Interviewer: One lysine stands out on this target, the bacterial glycine cleavage system H protein: the one that carries its lipoyl cofactor.

The target sequence is: MAKYKLDKSVKYGKTHEWVRIEDGVAVIGISDYAQDALSDVVYVDLPEVGDVVTAGQQAATVESVKAAEDVYAPVSGEVIEVNTALEDTPEIINERPYDAWFFKVKPTDALERELAALMDPEAYDKYVEELE

The starting minibinder, 93 residues long, is: QNYEGLSKEELKQVKFLKAKIKFIAKNPEKMEEAVKFLGERLELNDPFRKAHSVLMEEYAGDPKAMEFLKRIEREARRYRRRHGRRGRRHRRR

Backbone model:
Amino acid sequence: MAKYKLDKSVKYGKTHEWVRIEDGVAVIGISDYAQDALSDVVYVDLPEVGDVVTAGQQAATVESVKAAEDVYAPVSGEVIEVNTALEDTPEIINERPYDAWFFKVKPTDALERELAALMDPEAYDKYVEELE
Amino acid sequence: QNYEGLSKEELKQVKFLKAKIKFIAKNPEKMEEAVKFLGERLELNDPFRKAHSVLMEEYAGDPKAMEFLKRIEREARRYRRRHGRRGRRHRRR
């Protein structure tokens, strides 16, 4: 009963961010549910390399034609890369939300605890279903 | 450059609004949706109000951008009539 696309390789936050761990680096974006709720994305305000983000705190902003939403960090750490392609073509967030990563974080030693607080894909699918 | 003296938040709102001007130029059928959202922001968000003012001057020679920016003002006026003017309130607690 998946109305929205899911990525089975990520964990999800209640505010609809996803995180994928790739070679010890946390890669972060927003879910298919989030992009659909936003409608056409026109701008993103990304953190800067070197910024420190904290799990549960705002790290970015997404601006669409009809809404502005905060993007909360799902895990804590230092930002080591930002996806500058989103500055030119933010619509890839709508088209391929699980490929349109926002920023990458070098996590802290709290990573396992922070990931344990997030939802796996099946739990997230149920969570989203109940929001309808 | 043109934006010297703007706060960080004001400059962020300038960037957001410029992006929407460009988007609406390519997607004019989305204008009503955008102006509804931004009309409320114009009333409630001082940095956005400053950004809007700056861009009204910058885009004065662009009729399509000016129509969009003026539509935002009209929606803000509708919002204000329903909720009272921001500048008329004596106190915020």
């Amino acid at each position: 009963m998946a109305k929205y696309k899911l990525d089975k390789s990520v964990k999800y936050g209640k505010t609809h961010e996803w995180v994928r761990i790739e070679d010890g680096v946390a890669v972060i974006g927003i879910s298919d549910y989030a992009q659909d709720a936003l409608s056409d994305v026109v701008y993103v305000d990304l953190p800067e390399v070197g910024d420190v983000v904290t799990a549960g705190q705002q790290a970015a902003t997404v601006e669409s034609v009809k809404a502005a939403e905060d993007v909360y960090a799902p895990v804590s750490g230092e930002v080591i890369e930002v996806n500058t392609a989103l500055e030119d073509t933010p619509e890839i967030i709508n088209e391929r939300p699980y490929d349109a990563w926002f920023f990458k974080v070098k996590p802290t030693d709290a990573l396992e605890r922070e990931l344990a607080a997030l939802m796996d894909p099946e739990a997230y699918d149920k969570y989203v279903e109940e929001l309808e | 450059q043109n934006y010297e003296g703007l706060s960080k938040e004001e400059l962020k709102q300038v960037k957001f609004l410029k992006a929407k001007i460009k988007f609406i130029a390519k997607n004019p059928e989305k204008m009503e949706e955008a102006v509804k959202f931004l009309g409320e922001r114009l009333e409630l968000n001082d940095p956005f109000r400053k950004a809007h003012s700056v861009l009204m001057e910058e885009y004065a020679g662009d009729p399509k951008a000016m129509e969009f920016l003026k539509r935002i003002e009209r929606e803000a006026r509708r919002y204000r009539r329903r909720h009272g003017r921001r500048g008329r309130r004596h106190r915020r607690r």

What is the evidence here?

Designer: The structures and all effects on binding are computed by a predictive model, not measured. That lysine, target K66, lies in a loop beside V65, and the binder's first two helices cover this loop and the nearby strands.

Interviewer: The first round is F37Y, in the binder's second helix. What happens?

Designer: It is predicted to bind more weakly. Tyrosine still rests against target K66 and A67 and adds hydrogen bonds to E63 and the A68 backbone, while binder K12 and F16 lose their contacts with target T61. The new bonds may not repay the cost of burying a hydroxyl. F37 stays.

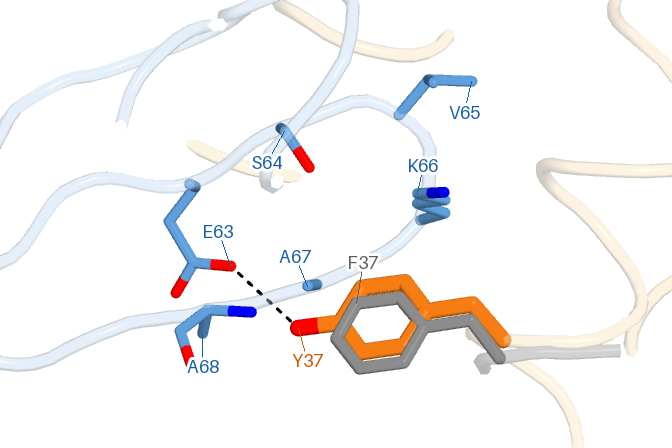
F37Y beside target residues E63 to A68, with the old side chain gray, the new one orange and the target's residues blue. Only one of the repeated predictions is pictured each time, with dashes for its possible hydrogen bonds; the description keeps to bonds found in a majority of the models.

Interviewer: What about K30Y+F37I?

Designer: The pair is predicted to be very harmful. It removes a salt bridge to target D40 and the ring lying against K66 and A67. The binder can no longer be placed reliably, and neither mutation can be blamed alone.

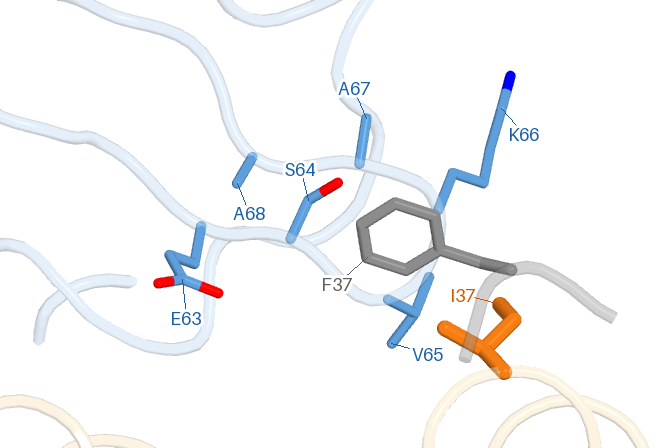
F37I with target residues E63 to A68.

Interviewer: And K30H by itself?

Designer: That design is predicted to bind much more weakly. Histidine touches target V65 instead of pairing with D40. Shorter and mostly uncharged, it is probably a poor substitute for lysine opposite an acid.

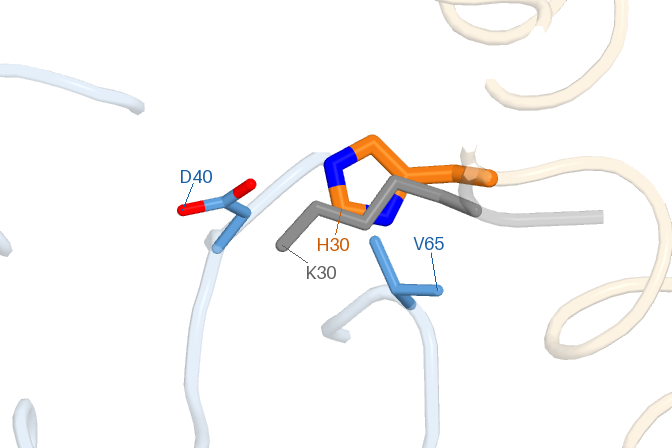
K30H with target D40 and V65.

Interviewer: What does R74E do in the fourth helix?

Designer: It is predicted to be harmless, with no gain, so the baseline stands. Neither residue has a lasting contact with the target. Binder F16 does lose touch with target D45 and T61, which suggests those contacts matter little.

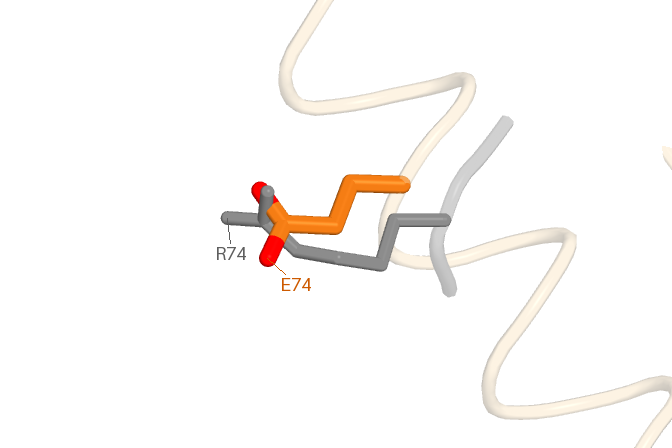
R74E, with no target residue near enough to draw.

Interviewer: How does F16R fare, in the first helix?

Designer: It is predicted to bind more tightly and becomes the baseline. Phenylalanine lies across target Y43, D45, T61 and E63. Arginine keeps Y43 and E63 and forms a salt bridge with the latter, plausibly suiting this acidic surface, although binder K12 loses its hydrogen bond to target T61.

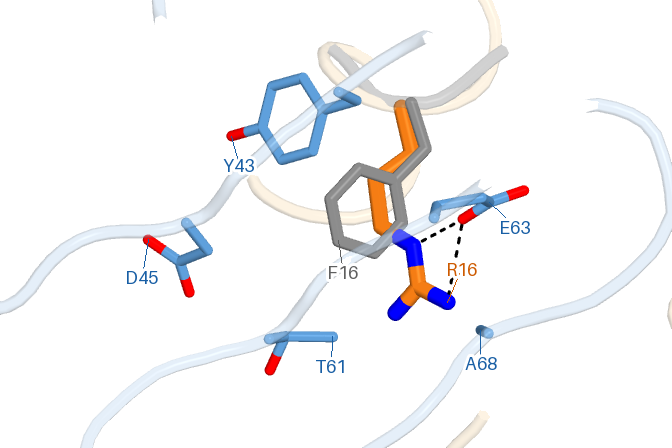
F16R with target Y43, D45, T61 and E63.

Interviewer: And R16Y from there?

Designer: This mutation is predicted to be harmful. Tyrosine touches target Y43, D45 and E63 but cannot make the salt bridge. Either the lost charge or the return of a bulky ring could be responsible.

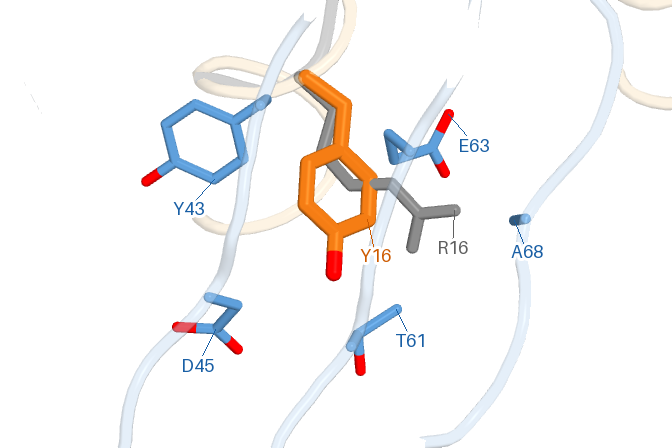
R16Y with target Y43, D45, T61 and E63.

Interviewer: What about R16I?

Designer: Isoleucine is predicted to be helpful, and it replaces arginine in the baseline. It sits against target Y43 and E63 with no salt bridge, so charge is not essential here. Since both aromatic residues trail arginine and isoleucine, I infer that an aliphatic chain fits this spot better than a ring.

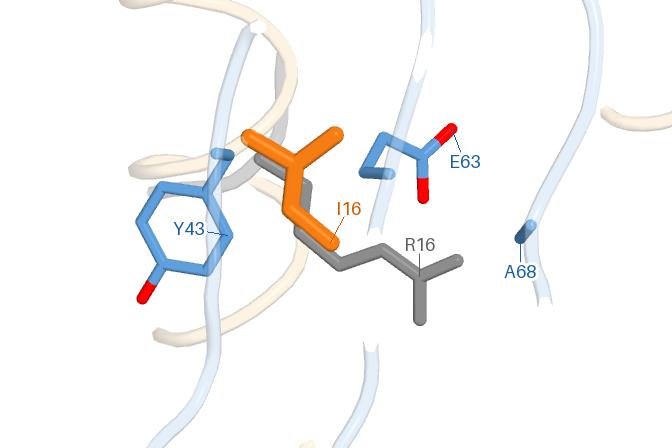
R16I with target Y43, E63 and A68.

Interviewer: Further along that helix, what comes of F23P?

Designer: The binder is predicted to bind far more weakly. Phenylalanine spans target D40, V42 and V65, whereas proline reaches only V65, and neighboring contacts rearrange. Proline also lacks the backbone hydrogen that a helix uses for bonding, so distortion may compound the lost packing.

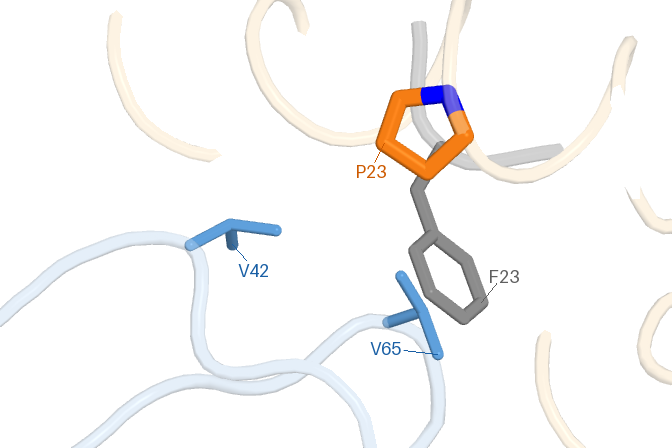
F23P with target V42 and V65, the old binder overlaid on the new pose.

Interviewer: K30H comes up again, now alongside I16. What is the result?

Designer: It is again predicted to be harmful, though less severely. Histidine makes the same trade, giving up the salt bridge to target D40 for contact with V65. Seeing this in two backgrounds strengthens the case for keeping K30.

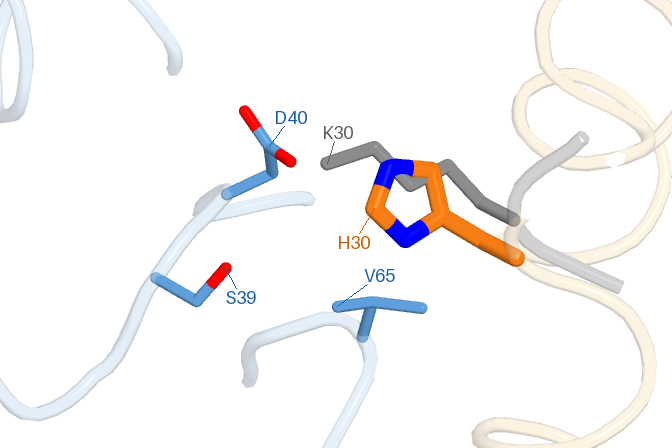
K30H with target S39, D40 and V65.

Interviewer: And A34W, in the second helix?

Designer: It is predicted to be strongly harmful. Alanine only grazes target V65, while tryptophan covers D40, V42 and V65, the patch that binder F23 already occupies. F23 loses V65, and binder K12 loses its salt bridge to target D45. That looks like crowding.

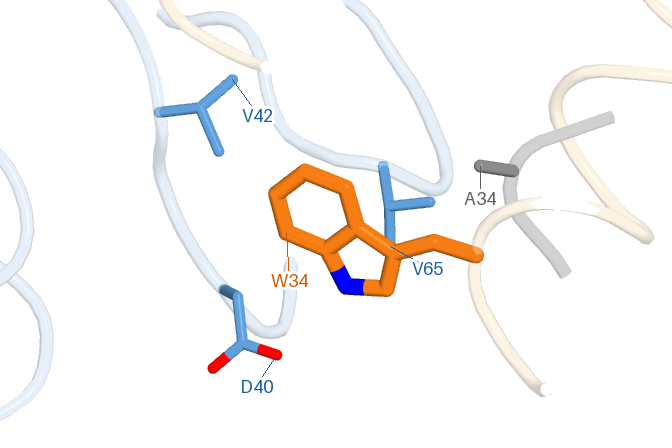
A34W with target D40, V42 and V65.

Interviewer: How does the round with A19W+E33V go?

Designer: The double mutant is predicted to bind more weakly. Tryptophan meets target Y43, as alanine already does, without gaining a partner. Valine only brushes target V65 and K66, where glutamate lies against the oppositely charged K66. Either mutation could account for the drop.

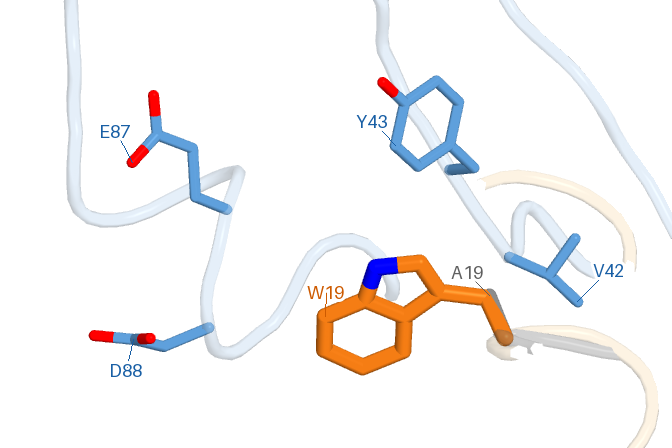
A19W with target V42, Y43, E87 and D88.

Interviewer: What about A34V?

Designer: Valine is predicted to be harmful too, though less so than tryptophan. It makes fuller contact with target V65 and nothing else is lost, so the contacts don't explain it. The trend with size suggests there is little room, and A34 stays.

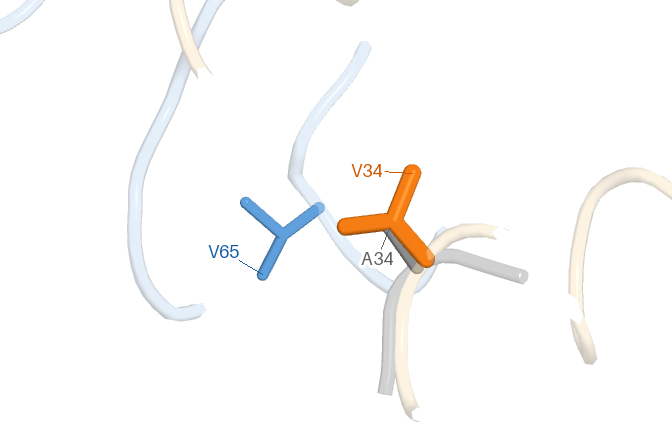
A34V with target V65.

Interviewer: What happens with K20Q+R92H?

Designer: This design is predicted to bind more tightly, and both mutations join the baseline. In the first helix, glutamine keeps lysine's contact with target V42 and its hydrogen bond to the S64 backbone, while a hydrogen bond replaces the salt bridge to E63. Binder F37 also gains contact with target E63. Position 92, in the fifth helix, has no stable contact either way, so K20Q is the likelier cause, but no round separates them.

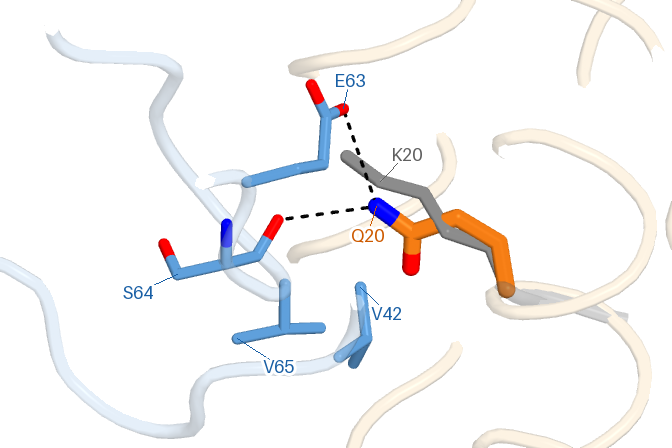
K20Q with target V42, E63, S64 and V65.

Interviewer: And R41H, in the second helix?

Designer: It is predicted to be very harmful. Arginine's salt bridge to target E63 disappears, and histidine finds no steady partner. The binder shifts, its Q20 loses both hydrogen bonds, and its F37 leaves target E63. The long, charged arginine appears to hold that arrangement in place.

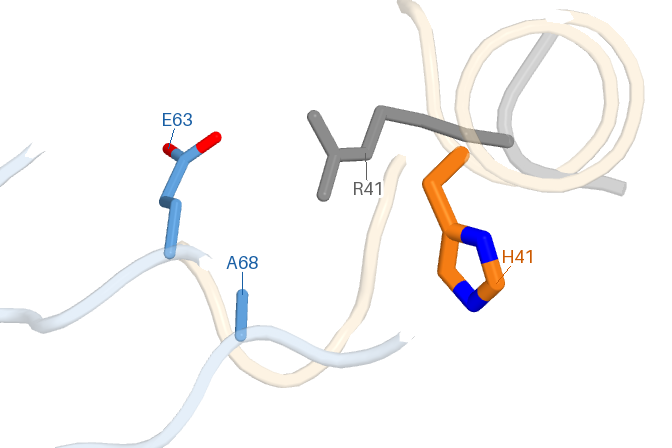
R41H with target E63 and A68.

Interviewer: What does Q20M+K30H do?

Designer: The combination is predicted to bind more weakly. Methionine lies against target V42 and V65 but cannot replace the hydrogen bonds to E63 and S64. Histidine only skims D40 and V65, with no salt bridge. K30H is already unfavorable alone, so methionine's own effect is uncertain.

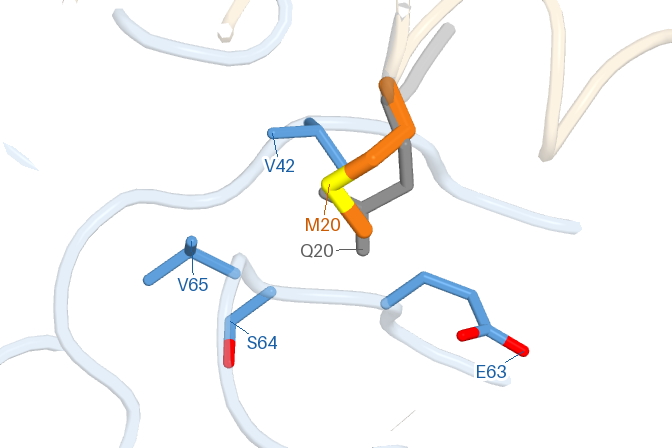
Q20M with target V42, E63, S64 and V65.

Interviewer: And A19G+M56Q?

Designer: Together they are predicted to be harmful. Glycine gives up alanine's contact with target Y43 and hardly reaches V42. Binder Q20 loses its bond to target E63, and binder F37 its contact with target A68. Glycine may loosen the first helix, but M56Q, in the third helix and without a steady target contact, could also affect the fold.

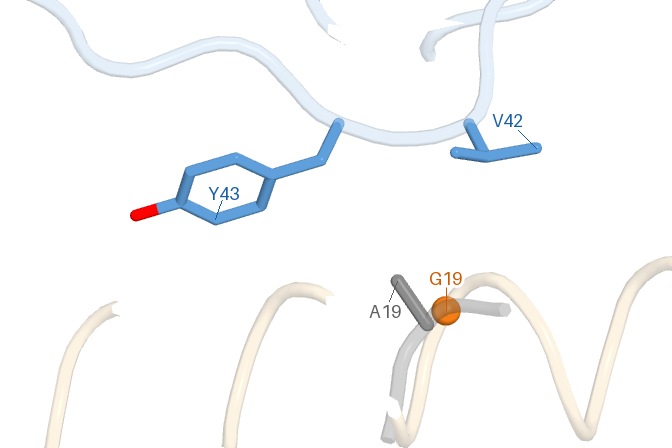
A19G with target V42 and Y43.

Interviewer: Which design comes out best overall?

Designer: The one carrying F16I+K20Q+R92H. It is predicted to bind much more tightly than the start, with a confidently modelled interface.

Its sequence is: QNYEGLSKEELKQVKILKAQIKFIAKNPEKMEEAVKFLGERLELNDPFRKAHSVLMEEYAGDPKAMEFLKRIEREARRYRRRHGRRGRRHRHR

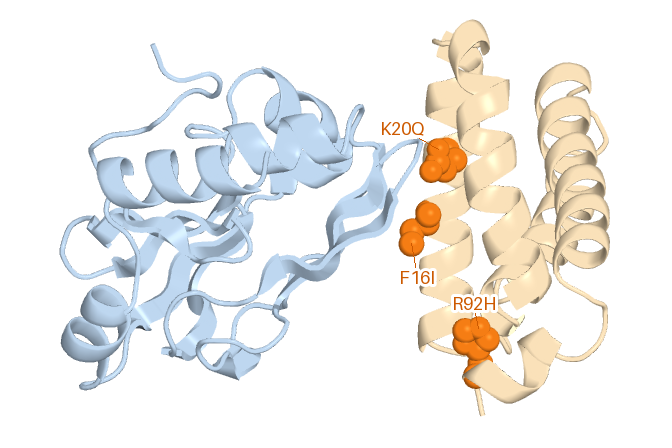
The final complex, with the target pale blue, the binder pale orange and the side chains changed by F16I+K20Q+R92H as orange spheres.

Interviewer: So what does this target want from a binder?

Designer: The predictions favor two helices that combine nonpolar packing with partners for the target's acids. On the first, binder K15, a small A19 and an aliphatic I16 surround target Y43, while the ring of binder F23 covers target V42 and V65. On the second, binder F37 lies along the target from E63 to A68, and binder E33 meets target K66.

For the polar contacts, they favor long, positive side chains: binder K12, K30 and R41 pair with target D45, D40 and E63, respectively, although K12 is never varied. A neutral hydrogen bond donor, binder Q20, links target E63 and the S64 backbone.

They disfavor histidine at binder positions 30 and 41, aromatic rings at 16, proline at 23, a hydroxyl on the ring at 37 and extra bulk at 34. Alanine also looks preferable at 19, though only paired mutations support that. Added contact alone is a poor guide here, as several mutants that touch more of the target are predicted to bind more weakly.